User: The target is the signal transduction protein TRAP.

Target sequence: MKKLYTSYGTYGFLHQIKINNPTHQLFQFSASDTSVIFEETDGETVLKSPSIYEVIKEIGEFSEHHFYCAIFIPSTEDHAYQLEKKLISVDDNFRNFGGFKSYRLLRPAKGTTYKIYFGFADRHAYEDFKQSDAFNDHFSKDALSHYFGSSGQHSSYFERYLYPIKE

Starting binder sequence: MTMRELLRAFLRSLESPEFQQAFFSEQEELVEQFLSSKDEGDEQKFRSILEELEKRLAAFRVRWNQ

In silico complex, binder last:
């Protein structure tokens, strides 16, 4: 089973990991005042202390030149199976939306907070997609709210934007 | 102090890149919500999460030094 590994750090530290491991598929992005790195592999990761996800569904390939939105979906043991079934069953037609590049549905190795990556040509293309019926019917907070865990002060459906590092 | 200044101070308080990676991995969801609250401009949420992260960081630092 292919897994996705993620880690935060400074630009320079994470960049050095990429340089030192040229045979590994490592992708680095800008995230607010920090940097993030991904490794997608069915082998051993080179990342130290990564967050770990199983890749349940995928469309397209990662690229450091694309914009990514990470959606975090907190669920529960009782709802996780149904959440997965619902998201797996979504028709792949959303891949035809303008600027779409890639998709990942990710099951956490620990806990029940699922993650989705949407890769788009840029942020504006993703923001346009968020206005679509495809997004609102299947991926929005409202569409998935039945599967959420108890709302705590710090546990809710949210998004993170990841930008190409340039150049 | 602005949220940006608070974030920078928090990041500088992390002992090393290795320490930062381990702490952020252990606290992934809370760190992600912290950064998201800054992106959204939600200062009340940002400061609330920062307080919680600082408590967890203090505990983590003790374990790290064992």
């Amino acid at each position: 089973m292919k897994k996705l590994y993620t880690s935060y750090g400074t630009y320079g530290f994470l960049h050095q990991i990429k340089i030192n491991n040229p045979t590994h598929q490592l992708f680095q992005f800008s995230a607010s005042d920090t940097s993030v790195i991904f490794e997608e592999t069915d082998g051993e990761t080179v990342l130290k202390s990564p967050s770990i996800y199983e890749v349940i569904k995928e469309i397209g390939e990662f690229s450091e030149h694309h914009f990514y939105c990470a959606i975090f979906i907190p669920s529960t043991e009782d709802h996780a199976y149904q959440l997965e079934k619902k998201l797996i069953s979504v028709d792949d037609n959303f891949r035809n939306f303008g600027g779409f590049k890639s998709y990942r549905l990710l099951r956490p190795a620990k806990g029940t907070t699922y993650k989705i990556y949407f890769g788009f040509a840029d942020r504006h293309a993703y923001e346009d997609f968020k206005q679509s019926d495809a997004f609102n019917d299947h991926f929005s907070k409202d569409a998935l709210s039945h599967y959420f865990g108890s709302s705590g002060q710090h546990s809710s459906y949210f998004e993170r934007y990841l930008y190409p590092i340039k150049e | 102090m602005t949220m940006r200044e608070l974030l920078r101070a928090f990041l500088r308080s992390l002992e090393s890149p290795e320490f930062q990676q381990a702490f952020f991995s252990e606290q992934e969801e809370l760190v992600e919500q912290f950064l998201s609250s800054k992106d959204e401009g939600d200062e009340q949420k940002f400061r609330s999460i920062l307080e919680e992260l600082e408590k967890r960081l203090a505990a983590f630092r003790v374990r790290w030094n064992q």

Expert: Every structure and binding effect discussed here is predicted, and none is measured.

User: Could A22->G, E28->F and E29->L together strengthen the binder's hold on the target?

Expert: No, they likely weaken it greatly, so the starting design stays. Binder E28 forms a salt bridge with target K115 and hydrogen bonds with S51 and Y53. Binder E29 hydrogen-bonds to target T113 and S155, while A22 only grazes target S49. The variant cannot be placed reliably. Hydrophobic side chains cannot make those polar bonds, and glycine may loosen the helix, but their effects are not separable here.

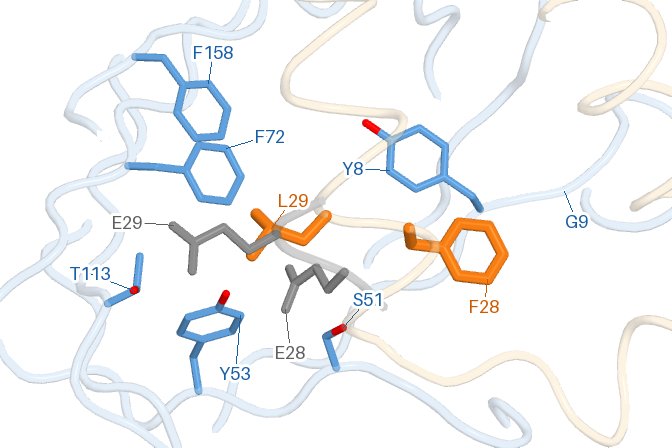
E28->F and E29->L are laid onto the earlier pose near target S51, Y53 and T113, with old side chains gray, new ones orange and target residues blue. Only one of the repeated predictions is pictured each time, with dashes for its possible hydrogen bonds; a bond that most other predictions lack is treated as absent in the text.

User: Does P17->G increase binding, decrease it or leave it unchanged?

Expert: Predicted binding decreases. P17, in the binder's second helix, rests against target F13, which glycine hardly reaches. Binder Q20 gains contacts with target G9 and T10, but these apparently do not make up for losing proline's packing or rigidity.

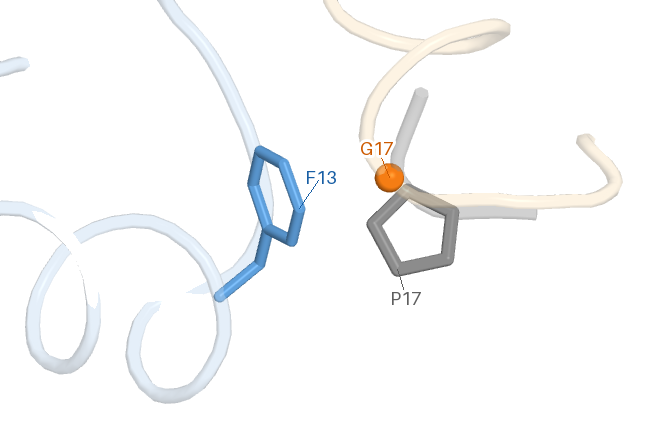
P17->G is shown beside target F13.

User: What is the net effect of P17->Y?

Expert: A predicted loss in binding, so P17 stays. No dependable bound structure emerges to explain it. With glycine also faring worse, proline's compact ring may suit target F13 better than either a smaller or a much larger residue.

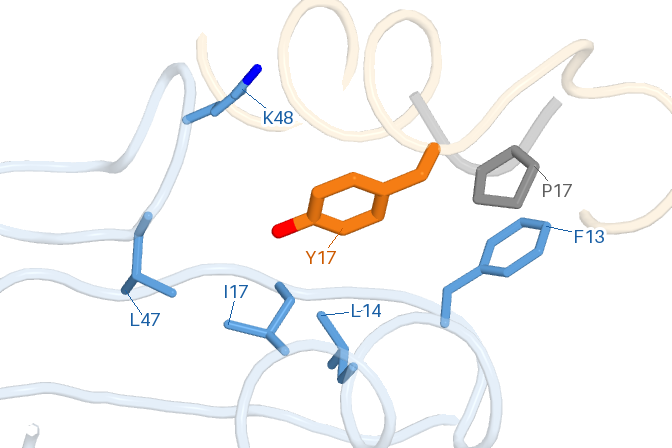
P17->Y is shown near target F13, L14 and I17.

User: Could Q33->R boost binding?

Expert: No, binding likely stays level, and Q33 stays. The glutamine hydrogen-bonds to the backbone of target H154 and lies against F158. Arginine keeps both contacts and adds bonds to target S156, so extra contacts here bring no evident benefit.

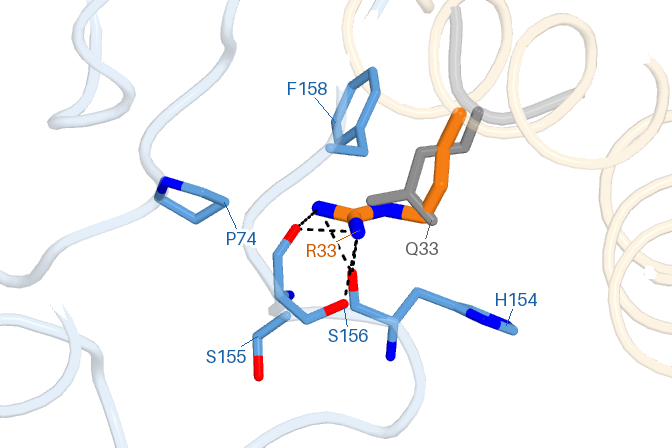
Q33->R is shown with target H154, S156 and F158.

User: How would you classify the combined effect of S25->A, E29->V and S36->Y?

Expert: Predicted binding increases greatly, making this the best design so far. All three second-helix substitutions give up hydrogen bonds. A25 loses serine's bonds to the backbone of target S49 and P50. V29 packs against target T113 instead of bonding to T113 and S155. Y36 lies against target F158 and E159, where serine touches F158 and bonds to the E159 backbone. Better nonpolar packing, or no longer burying a charge at 29, could explain the gain, but no single substitution can take the credit.

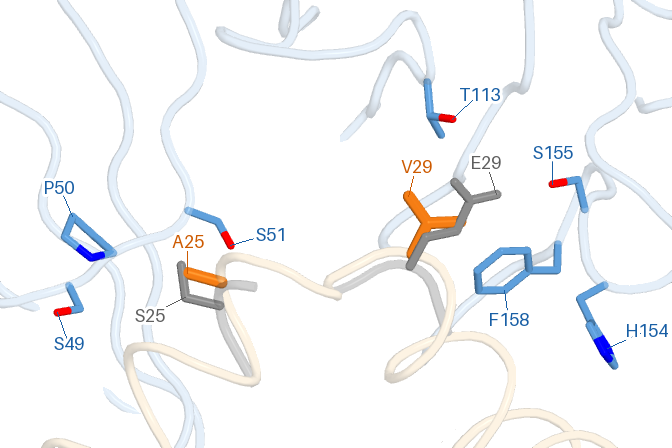
E29->V and S25->A are shown with target S49, P50, T113 and S155.

User: What is the net effect of adding A22->E to that design?

Expert: A predicted loss in binding, so A22 stays. Alanine only brushes target S49, whereas glutamate touches and hydrogen-bonds to it, and binder Q21 shifts its packing from target S7 to F13. These contacts do not explain the loss.

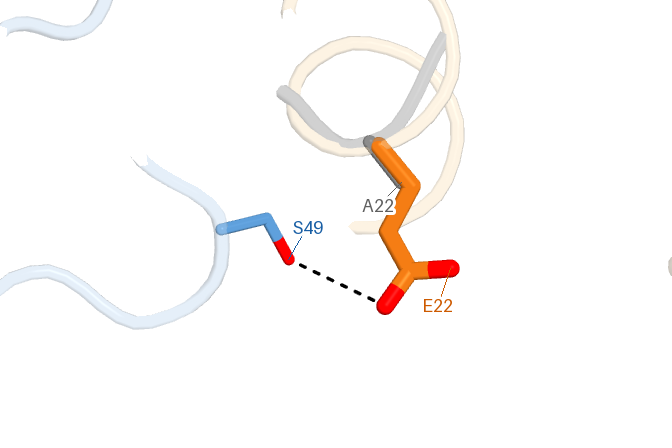
A22->E is shown beside target S49.

User: Could P17->L, Q21->H and Y36->H improve binding?

Expert: No, they likely reduce it sharply and are dropped. L17 still meets target F13. H21 trades packing against target S7 for F13 and a bond to the Y8 backbone, while H36 keeps target F158 and bonds to the E159 backbone. Binder F24 and L35 both lose contact with target Y8, which may contribute, though the responsible substitution is unclear.

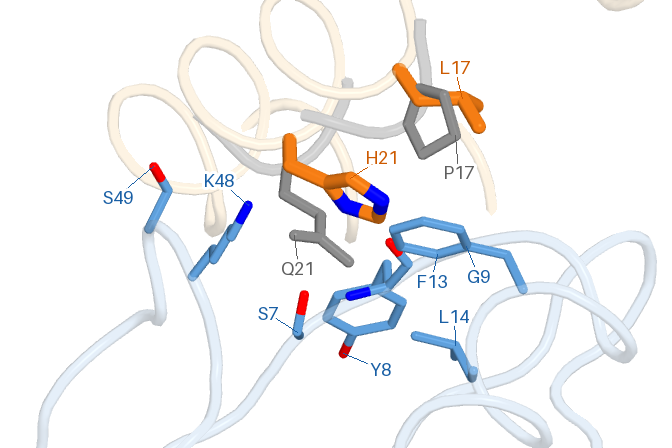
Q21->H and P17->L are shown with target S7, Y8 and F13.

User: Is binding increased, decreased or unchanged by L7->V?

Expert: It is predicted to increase, and this becomes the best design so far. In the binder's first helix, both leucine and valine touch target D33. The differences lie elsewhere: binder Q21 gains a hydrogen bond to target S7 and contact with F13, and binder A25 settles against target P50. Some contacts go, including binder E32's hydrogen bond to target Y8. The smaller side chain may let the second helix seat more favorably.

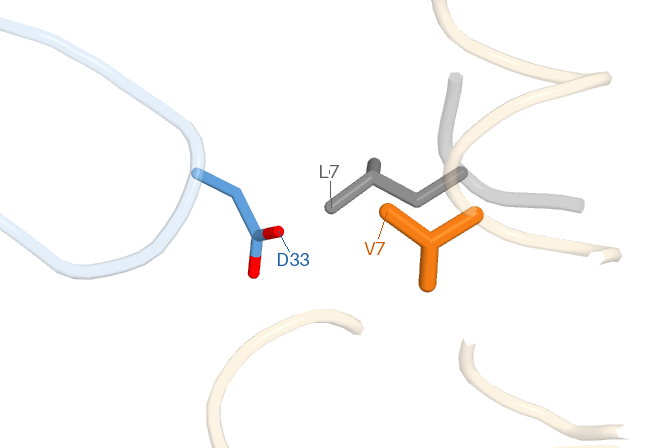
L7->V is shown beside target D33.

User: What is the net result of P17->Y, E28->W and Q33->I?

Expert: A large predicted loss in binding, so none is kept. The variant has no trustworthy placement. Binder E28 now hydrogen-bonds to target Y8, S51 and Y53 and pairs with K115, a network that bulky, neutral tryptophan is unlikely to reproduce. Isoleucine also lacks Q33's polar group, and P17->Y is unfavorable alone in the starting design, so the blame may be shared.

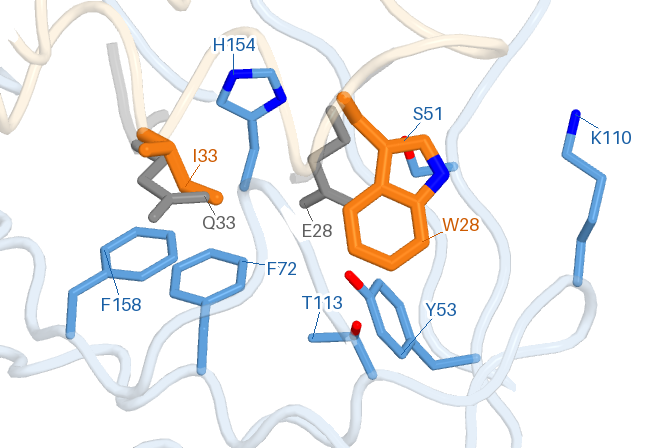
E28->W and Q33->I are shown with target S51, Y53, H154 and F158.

User: Could I49->D tighten binding?

Expert: No, binding likely holds steady, and I49 stays. In the binder's third helix, aspartate replaces packing against target H154 with a hydrogen bond to it. Histidine can serve as either kind of partner, which may make this an even trade.

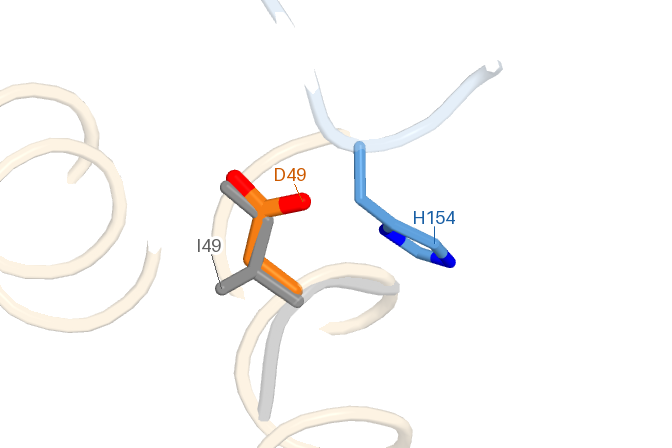
I49->D is shown beside target H154.

User: How would you classify E18->P?

Expert: Predicted binding is essentially unchanged, and E18 stays. Glutamate leans on target F13, while proline only skims it, so that contact seems dispensable. Proline often disrupts helices, but may be tolerated this close to the start of the second one.

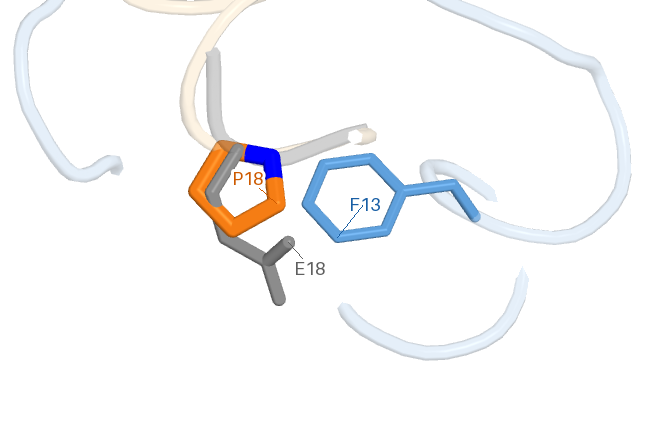
E18->P is shown beside target F13.

User: What is the net effect of E28->R?

Expert: A large predicted loss in binding, so E28 stays. No credible complex emerges with arginine. Glutamate fits among target Y8, Y53 and F72, accepting hydrogen bonds and countering the charge of K115. A longer, positive side chain probably crowds this site and repels the lysine. Made alone, this substitution points directly to the importance of position 28.

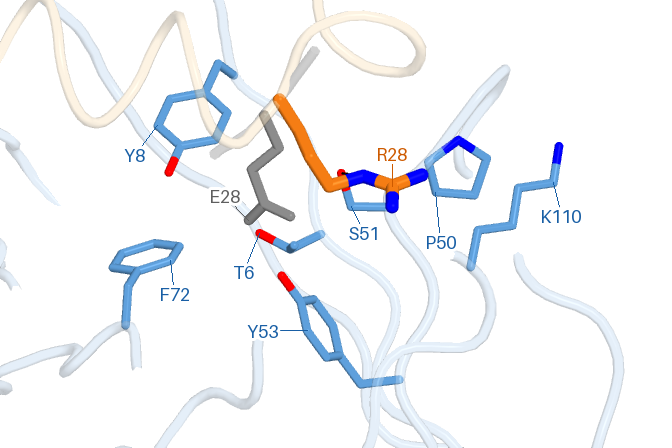
E28->R is shown among target Y8, S51, Y53 and F72.

User: Could Q33->A strengthen binding?

Expert: No, binding likely stays level, and Q33 remains. Alanine keeps contact with target F158 but gives up hydrogen bonds to H154 and S156. Since arginine also makes little difference, polar bonds from this position appear to add little.

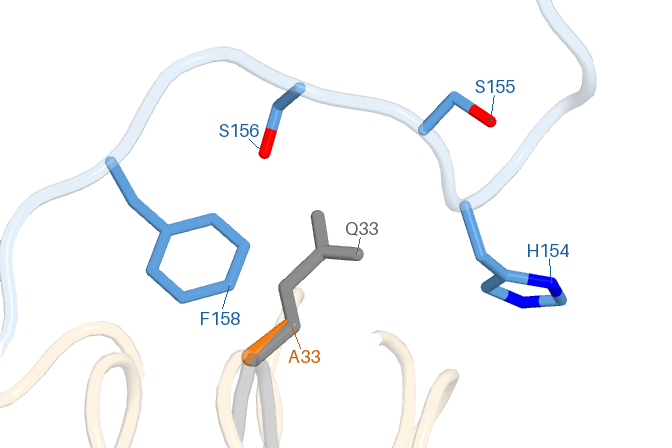
Q33->A is shown with target H154, S156 and F158.

User: Do E32->Y, Q33->T and S48->Q raise binding, lower it or leave it unchanged?

Expert: They are predicted to lower it greatly and are dropped. Y32 still sits among target Y8, F72, F158 and R160 and adds a hydrogen bond to Y8, but loses glutamate's salt bridge to R160. T33 and Q48 lose bonds to target H154, and binder V29 parts from target F72 and F158. Given position 33's tolerance, the lost charge or added bulk at 32 is a plausible cause, though it is not isolated.

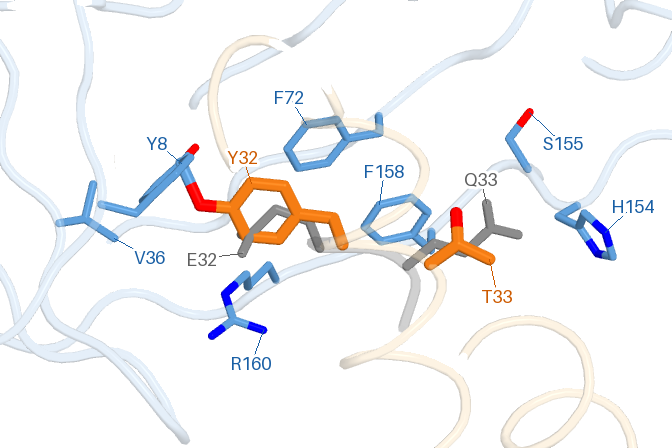
E32->Y and Q33->T are shown with target Y8, F72, H154, F158 and R160.

User: What does L30->K do to binding overall?

Expert: It brings a large predicted loss, so L30 stays. Leucine rests against target H154, and the lysine variant has no reliable bound arrangement. A charge here may spoil nonpolar packing against the target or within the binder itself.

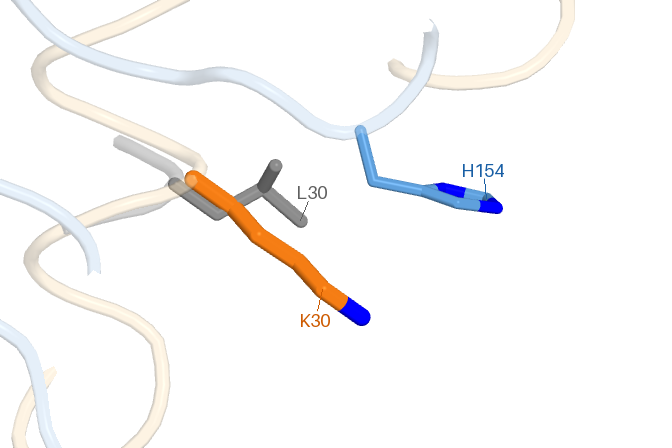
L30->K is shown beside target H154.

User: Could F24->G, E32->D and S48->A boost binding?

Expert: No, they likely reduce it greatly, and none is kept. The variant's placement is uncertain, so any reason is an inference. Glycine removes the ring that meets target Y8 and may destabilize the helix. Aspartate keeps the charge but may fall short of target R160, and alanine lacks the hydroxyl that bonds to target H154.

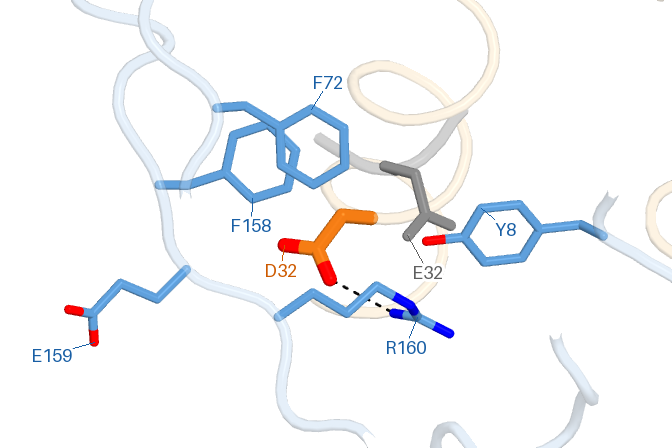
E32->D is shown with target Y8, F72, F158 and R160.

User: How would you classify Y36->H on its own?

Expert: Predicted binding is about the same, and Y36 stays. Histidine keeps a ring against target F158 and swaps packing against E159 for a bond to its backbone. This suggests that the earlier loss with P17->L and Q21->H owes more to those substitutions, or to the combination.

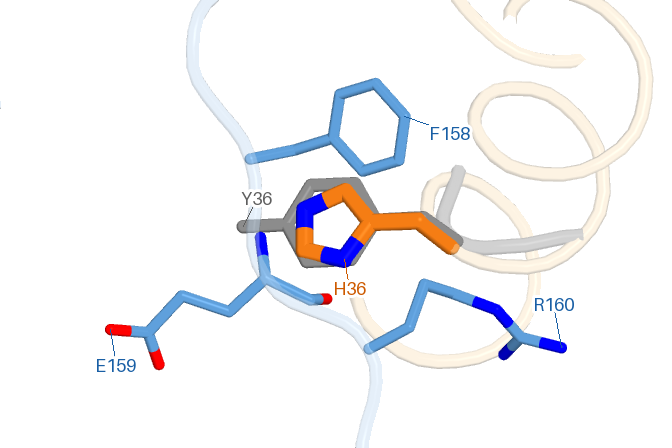
Y36->H is shown with target F158, E159 and R160.

User: What is the net effect of E52->Q?

Expert: No net effect on binding is predicted, and E52 stays. This third-helix glutamate touches target H154, whereas glutamine makes no lasting target contact. Binder I49 also leaves H154, suggesting that both contacts are peripheral.

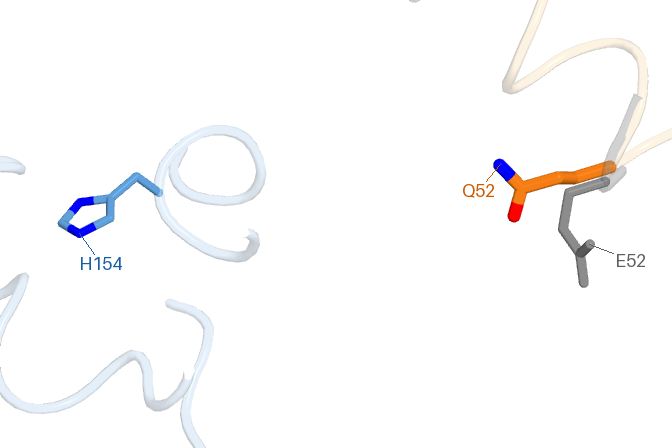
E52->Q is shown beside target H154.

User: Which design is best overall?

Expert: The design carrying L7->V, S25->A, E29->V and S36->Y, which is predicted to bind far better than the start and has a confidently modelled interface.

Its sequence is: MTMRELVRAFLRSLESPEFQQAFFAEQEVLVEQFLYSKDEGDEQKFRSILEELEKRLAAFRVRWNQ

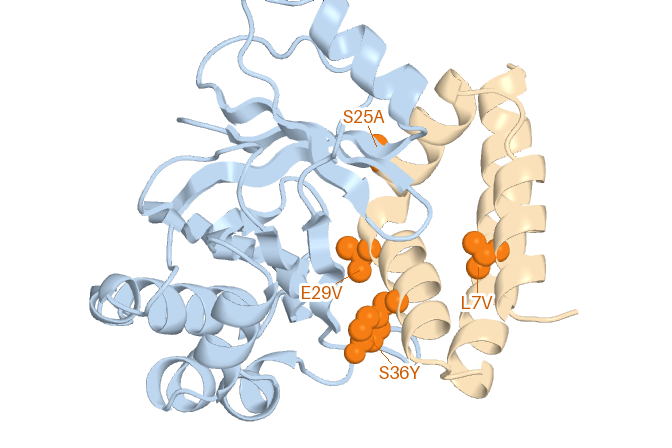
The whole final complex is shown with the target pale blue, the binder pale orange and side chains that differ from the start as orange spheres.

User: What does this target want from a binder?

Expert: The predictions favor a second helix that lays acidic and nonpolar side chains across target Y8, Y53, F72 and F158. Binder E28 has the clearest support, pairing with target K115 amid a network of hydrogen bonds. Binder E32 against target R160 and F24 against target Y8 also appear important, although they change only alongside other residues.

Around these, the predictions favor proline at binder position 17, alanine over glutamate at 22, leucine at 30 and valine over leucine at 7. A25, V29 and Y36 help as a group, with histidine an acceptable ring at 36. Positions 18, 33, 49 and 52 tolerate the single substitutions tried.

The predictions argue against positive charge at 28 or 30, glycine or tyrosine at 17 and, less certainly, aromatic replacements for E28 or E32. They also caution against adding hydrogen bonds for their own sake, since those gained at 22 and 33 bring no predicted improvement.